Changing a nanobody against a Flavobacterium thioredoxin domain protein

The target was a thioredoxin domain-containing protein from Flavobacterium: MKNLKLVVALFLVSFGAFAQTESKVYAVVTKADWCPTCKEHGTRVITEVLPLYKEPVVSILVYDVTDSETKKASSVALESLGIDKEITKRNVTGEIAFINAKTKKIISRISVAKSNEQIKKAFDQAIIKSKLN

The starting nanobody, numbered sequentially along its chain, was: QVQLQESGGGLVQPGGSLRLSCSASGSISSFDFVGWYRQALGKQRELVANISSGGSTKYIDSVKGRFTISRDNAKNMVYLQMNSLKPEDTAVYFCNAIRLGTISNNSFGLYWGQGTQVTVSS

A model of the two together, with the target as the first chain:
């Protein structure tokens, strides 16, 4: 009885920890206030597309490179998740990068200049691909 | 932590009107966008209308001229006046708020209400 409760507790704790590593997508939006693509398309994507995707399946993150202060502040979360190097090696604003949360690897990218339907498809495909790993 | 609560849903005949209300537990003037989304059975949730902090409004084409979004910053309320309702407007309606400046914990400041059912049927 005592050993069974300990085994159940260990499994529950282990499932809790390992369940948080189940398939999940980080959708990292790189933006800047000076970015023409962001100015033209940002509000549409923010209000019409991004709100349709939610935790725990998709975590939406913003990488704001407007200036050194915003870049530093928005990098902290990327660093803690172990995805900062995948994001920072590419210097393109107005883009969504989809990252497999388990492997920390890029799945795909799409410009916010694309249509809502194309961006939704990119989200849906990234979610499907994250489950295949 | 901002909480949103909708009210004003119900059953109405085609051509009727309803006014949806959304109360916020915090200041709605701090959000970059507040708005209404809807989800019909078997469909993906969609934007209906929003209003920016600067007062600009946006509506999807199917509701233009029939729906009016407004807000009362002093009362922390957001409203959706729905006129000339059609069966196609049947959905759960959700209040939503977006705060772009809250990136410190890796997410948009994205806030949803629980939803209120609107049914347009004879």

The structures and binding outcomes that follow were all computed, and none was measured.

In round 1, with I103L+S107R made in CDR3, binding was predicted to be better than at the start. The binder's Ile103 had no lasting contact, whereas leucine lay against the target's Thr70 and Ala73. Ser107 had only grazed the strand residues Ile60 and Leu61, but the longer, positive arginine rested on Leu61 and formed a salt bridge with the target's Glu55. Either change could have helped, and the pair became the baseline.

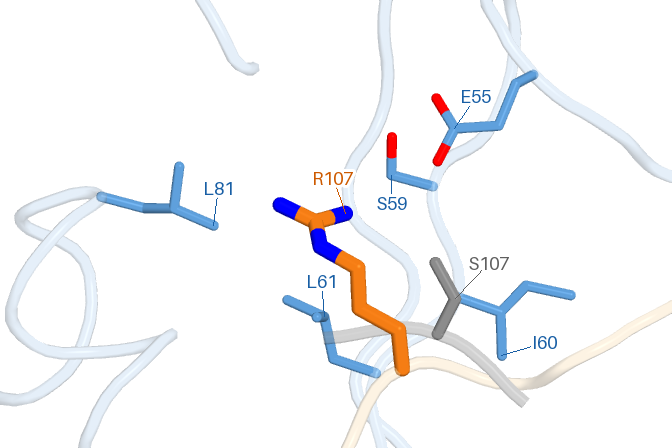
S107R near the target's Glu55, Ser59, Ile60 and Leu61, with the old side chain gray, the new one orange and target residues blue. The close-ups each come from a single predicted structure, whose polar contacts are dashed; the discussion ignores those that don't recur across predictions.

Round 2 examined N106I, and the predicted result was a gain over the baseline. The binder's Asn106 had hydrogen-bonded to the target backbone at Val62 and Ser74. Isoleucine kept only the main-chain bond to Val62, but nestled among Leu61, Ser74, Ala77 and Leu78. This largely nonpolar patch between strand and helix probably suited a hydrocarbon side chain better than an amide. The change joined the baseline.

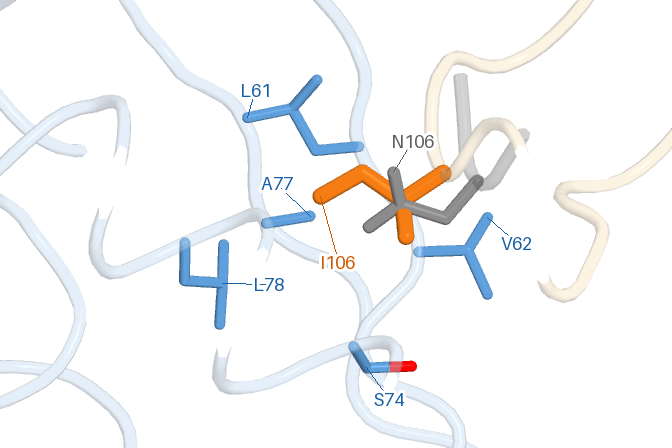
N106I among the target's Leu61, Val62, Ser74, Ala77 and Leu78.

The L103I+I106P variant of round 3 was a weaker predicted binder than the baseline. The binder's residue 103 slid from the target's Glu69 and Thr70 to Thr70 and Ala73. Proline kept the Val62 bond and touched Ala77, but lost Leu61, Ser74 and Leu78. Poorer filling of that patch was a plausible cause, and we set the pair aside.

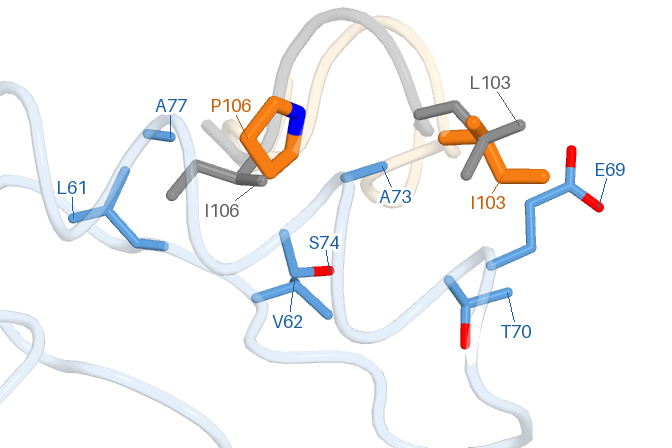
L103I+I106P with the target's Leu61, Val62, Glu69, Thr70, Ala73 and Ala77.

After F33V in round 4, the binder showed a large loss in predicted affinity. Valine at this CDR1 position touched the same target helix residues as phenylalanine: Thr43, Ile46 and Thr47. Elsewhere, however, the framework's Tyr37 lost its packing with the target's Thr47 and Pro51, and Gln44 left Leu52, while CDR3 picked up other contacts. I would infer that the broad ring had helped seat the binder on the helix.

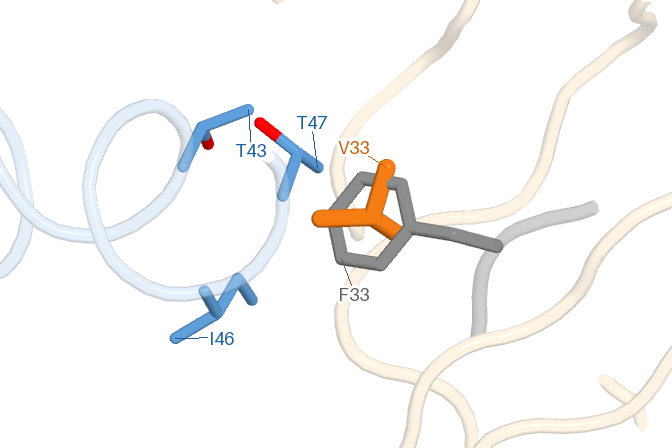
F33V beside the target's Thr43, Ile46 and Thr47.

Round 5 assessed F33M+I98L, which bound less strongly than the baseline in the prediction. Flexible methionine only brushed the target's Thr43 and Thr47, and leucine at CDR3 position 98 kept Ile46 but lost Thr47. Both side chains were still hydrophobic, so shape seemed to matter here too.

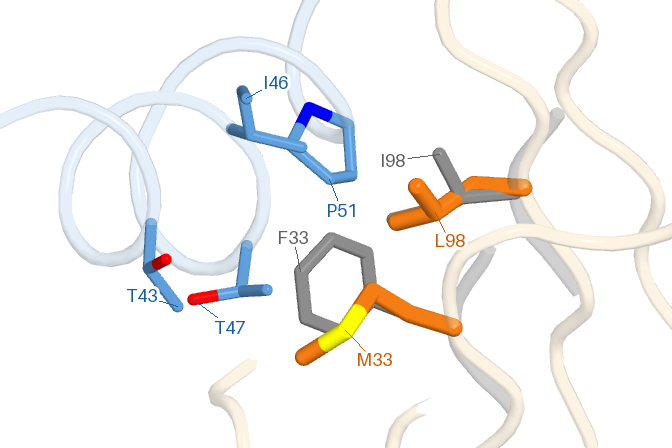
F33M+I98L with the target's Thr43, Ile46, Thr47 and Pro51.

With K58R+L103F in round 6, binding was expected to be comparable to the baseline. In CDR2, Lys58 had hardly reached the target's Arg44 and Glu48, while arginine met Thr43 and formed a salt bridge with Glu48. The binder's Phe103 lay on Thr70 and Ala73 instead of Glu69 and Thr70. The new bridge brought no evident net benefit, and the baseline stayed.

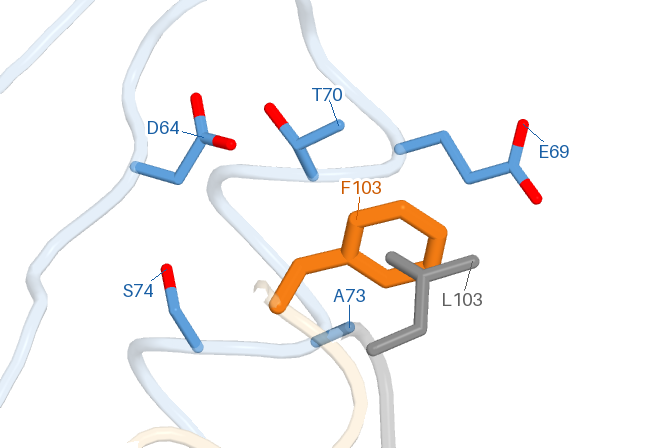
L103F near the target's Glu69, Thr70, Ala73 and Ser74.

For I98D+R107S in round 7, the computed result was a large loss in binding. No reliable bound arrangement emerged, so there were no new contacts to read. Aspartate put a charge where the binder's Ile98 had lain against the target's Ile46 and Thr47, and serine could not reproduce the bridge to Glu55. Burying a charge is costly, though its share of this loss was unknown.

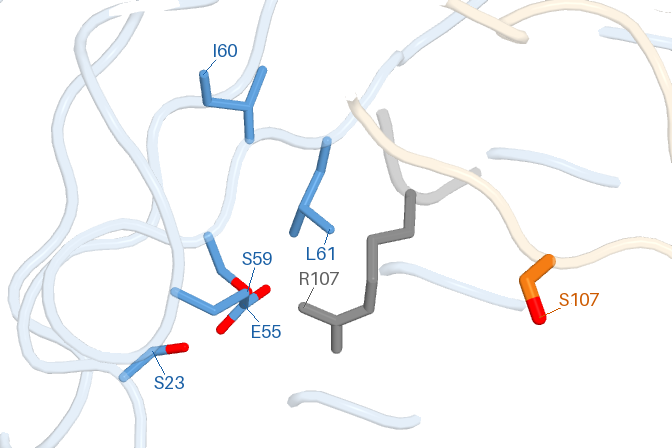
R107S, with the variant laid onto the earlier design's pose, near the target's Glu55, Ser59, Ile60 and Leu61.

Round 8's F33T+I106Y variant was a far weaker predicted binder than the baseline. Of the target's Thr43, Ile46 and Thr47, the small threonine retained only Thr47. The binder's Tyr106 kept the Val62 bond and Ser74, but exchanged Leu61, Ala77 and Leu78 for Val62, Asp64 and Ala73. Its Leu103 also came away from Glu69 and Thr70. The outcome echoed F33V, without isolating position 33.

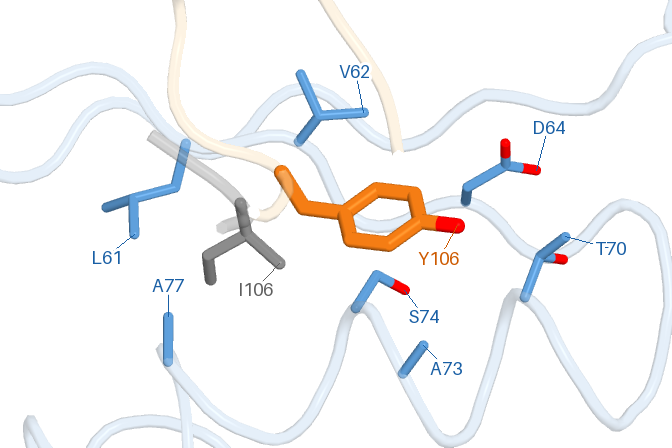
I106Y with the target's Leu61, Val62, Asp64, Ala73, Ser74 and Ala77.

After R107S+F108G in round 9, predicted affinity fell far below the baseline. The binder's Phe108 had sat among the target's Ile46, Leu50 and Ile60, with a main-chain bond to Ile60, and glycine held none of this. Ser107 touched Glu55 and bonded to the Ile60 backbone, but the salt bridge was gone. The whole binder shifted, bringing its Arg45 near the like-charged target Lys54. The ring had probably been an anchor between helix and strand.

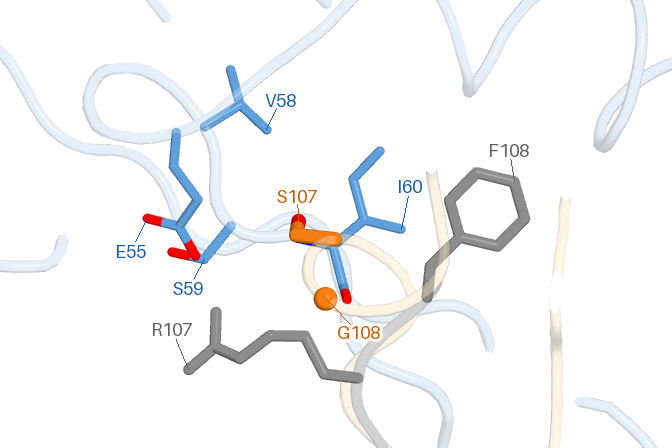
R107S+F108G, with the old binder laid onto the new pose, near the target's Glu55, Val58, Ser59 and Ile60.

In round 10 we assessed I106N+R107A, and it was predicted to bind less strongly than the baseline. The binder's Asn106 merely skimmed the target's Ile60 and Leu61, without the Val62 bond, and Ala107 found no stable partner. This fitted round 2, where isoleucine had outperformed asparagine, although the missing arginine may have contributed.

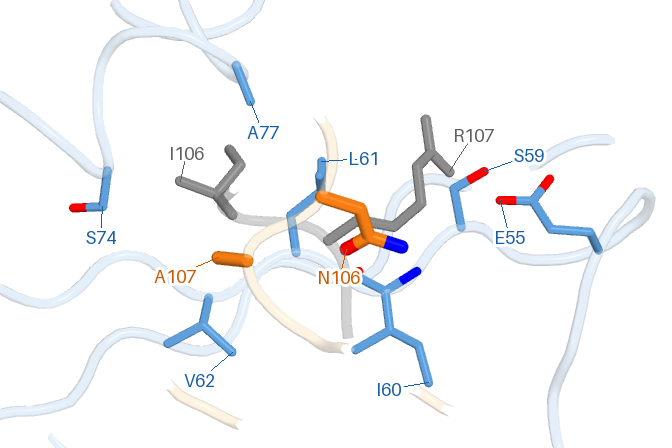
I106N+R107A with the target's Glu55, Ser59, Leu61, Val62, Ser74 and Ala77.

With G101L+L110Y made in CDR3 in round 11, binding was likely to be poorer than the baseline's. Leu101 pressed on the target's Val62, which glycine had scarcely met. Tyr110 kept leucine's contact with Pro51, adding Leu50 and a hydrogen bond to the Ile46 backbone. Yet the binder's Phe33 lost Ile46, its Ile106 lost Leu78, and its Gln44 lost a hydrogen bond to Lys120. The added bulk may have disturbed the existing fit.

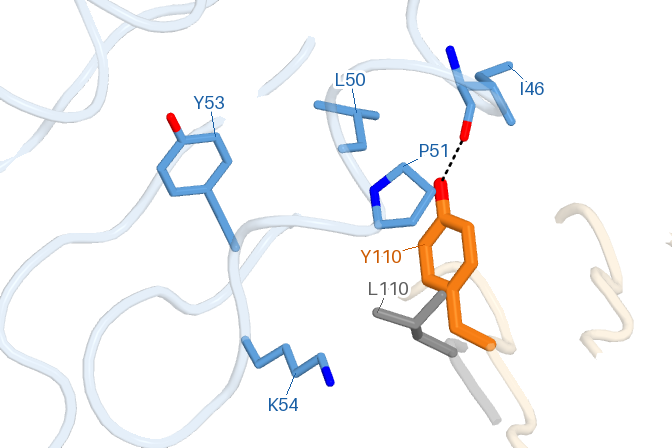
L110Y near the target's Ile46, Leu50 and Pro51.

Round 12 examined N50M in CDR2, and the result was predicted parity with the baseline. Asparagine had just grazed the target's Thr47, and the longer methionine settled against it. That extra contact apparently mattered little, and it was not carried forward.

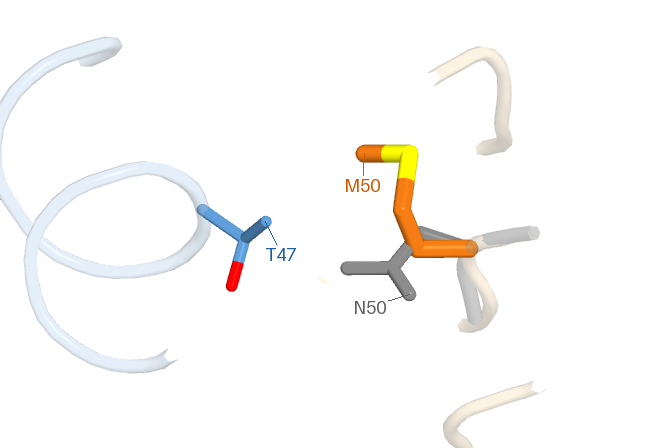
N50M beside the target's Thr47.

The I98W variant of round 13 was a much weaker binder in the prediction. Tryptophan gave up the target's Thr47, kept Ile46 while bonding to its backbone, and reached Leu50 and Pro51. Meanwhile the binder's Phe33 lost Thr43, its Tyr37 lost packing with Thr47, and its Leu103 lost Glu69. The large ring seemed to unsettle its neighbours at a site that isoleucine already fitted.

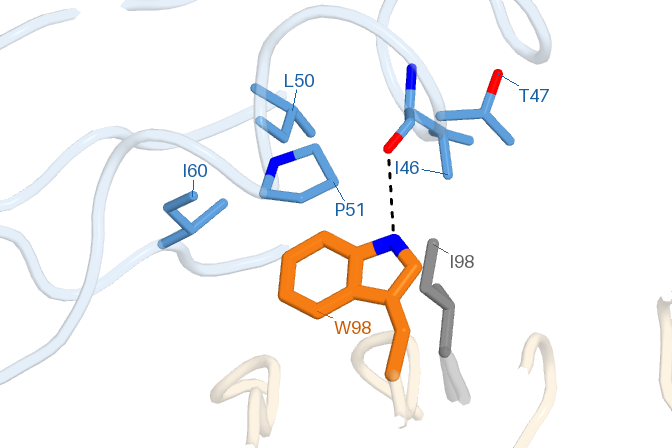
I98W with the target's Ile46, Thr47, Leu50 and Pro51.

After L103R+I106Y in round 14, the binder showed roughly the baseline's predicted affinity and did not replace it. Arg103 held no lasting contact, while Tyr106 kept the Val62 bond and lay on the target's Asp64, Ala73 and Ser74. The contacts did not explain why leaving Leu61, Ala77 and Leu78 cost so little. Still, tyrosine could evidently be tolerated, which pointed toward F33T as the main problem in round 8.

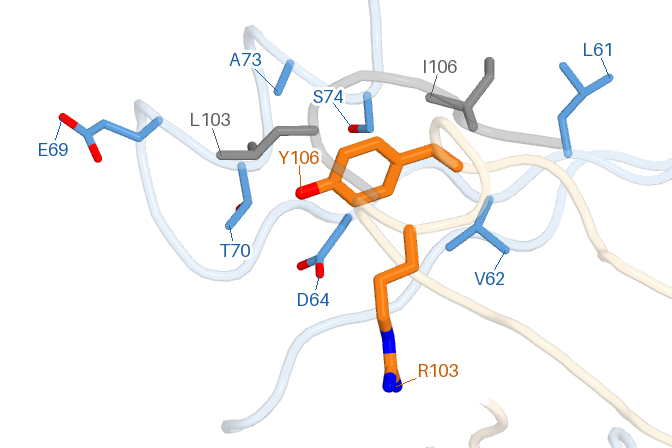
L103R+I106Y with the target's Val62, Asp64, Glu69, Thr70, Ala73 and Ser74.

Round 15 assessed K58E, which was predicted to bind about as strongly as the baseline. Where lysine had made only glancing contact, glutamate hydrogen-bonded to the target's Thr47 but sat near the like-charged Glu48. Together with round 6, this suggested that charge at the binder's position 58 mattered little. We kept lysine.

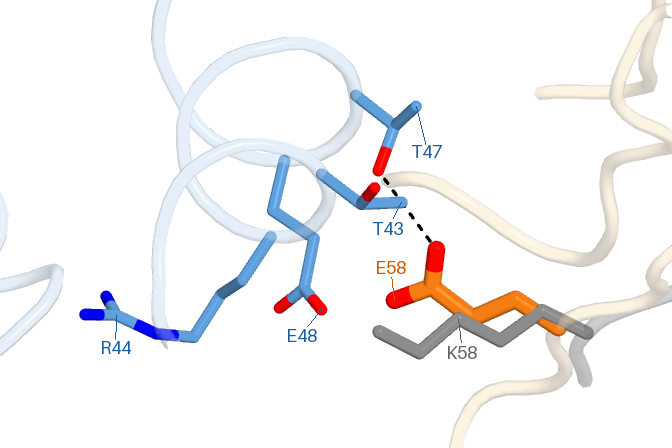
K58E near the target's Thr43, Arg44, Thr47 and Glu48.

With F33Y+R107I in round 16, binding was expected to be comparable, and the baseline stood. The binder's Tyr33 preserved the ring's contacts with the target's Thr43, Ile46 and Thr47, and added a hydrogen bond to Thr43. Ile107 only brushed Ile60 and Leu61, losing the Glu55 bridge and a hydrogen bond to Ser59. Either the changes offset each other, or the bridge was worth less than it looked.

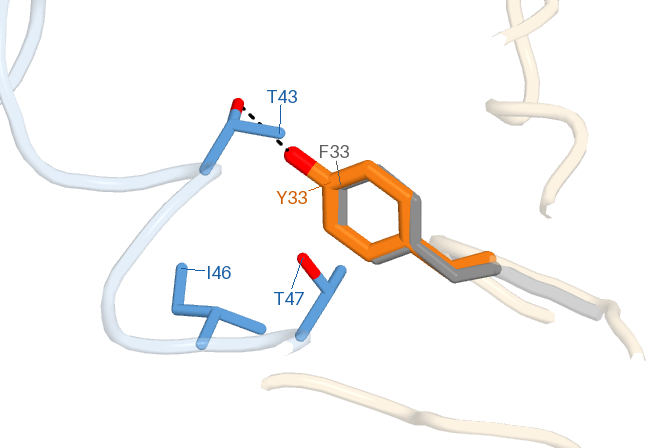
F33Y beside the target's Thr43, Ile46 and Thr47.

For F108Y+L110R in round 17, the computed result was parity in binding with the baseline. The binder's Tyr108 retained the target's Leu50 and Ile60, including the main-chain bond, gained Pro51 and hydrogen-bonded to the Ile46 backbone. Arg110 kept Pro51, reached Lys54 and bonded to the backbone of Tyr53 and Val58. These polar additions may only have repaid the cost of displacing water, and they were not adopted.

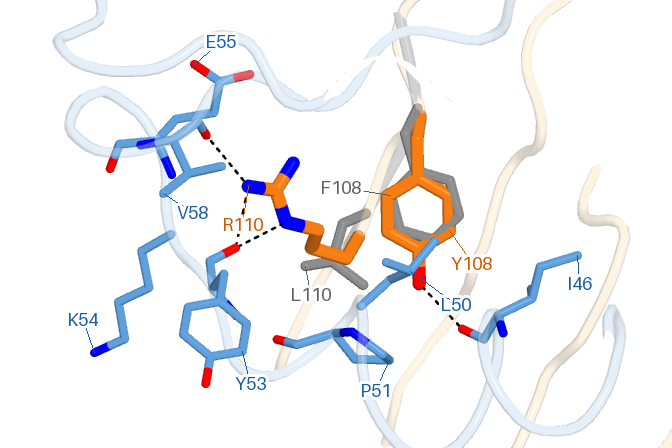
F108Y+L110R with the target's Ile46, Leu50, Pro51, Tyr53, Lys54 and Val58.

The best design was therefore the baseline from round 2, carrying I103L+N106I+S107R, with a confidently modelled interface and far better predicted binding than the start: QVQLQESGGGLVQPGGSLRLSCSASGSISSFDFVGWYRQALGKQRELVANISSGGSTKYIDSVKGRFTISRDNAKNMVYLQMNSLKPEDTAVYFCNAIRLGTLSNIRFGLYWGQGTQVTVSS

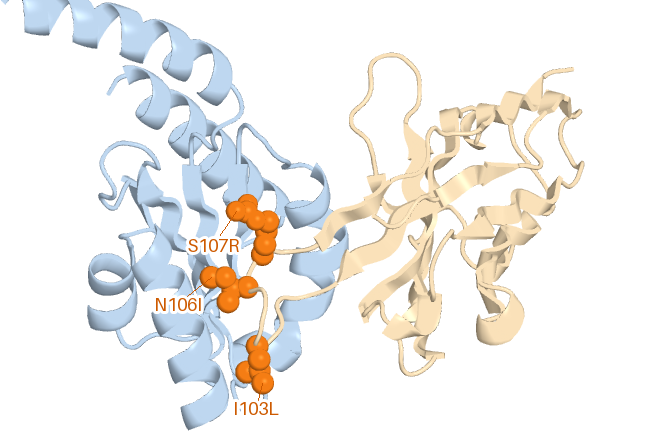
The whole final complex, with the target pale blue, the binder pale orange and the side chains that differ from the start as orange spheres.

So what did this target want? Against its helix at Thr43, Ile46 and Thr47, the predictions favored an aromatic ring at binder position 33 and isoleucine at 98. They favored another ring at 108, between the target's Leu50 and Ile60, and main-chain bonds from 108 and 106 to the strand at Ile60 and Val62. Isoleucine at 106, filling the patch around Leu61, Ala77 and Leu78, gave the only gain traceable to a single change, though tyrosine was tolerated in one pairing. Leu103 and Arg107 helped as a pair, but each could be replaced in some combination, and positions 50 and 58 seemed permissive.

The predictions argued against small side chains at 33 and tryptophan at 98. Less directly, since these came in pairs, they disfavored methionine at 33, leucine or aspartate at 98, proline at 106, glycine at 108, and leucine at 101 together with tyrosine at 110. Overall, they favored well-fitted nonpolar side chains over simply adding hydrogen bonds or salt bridges.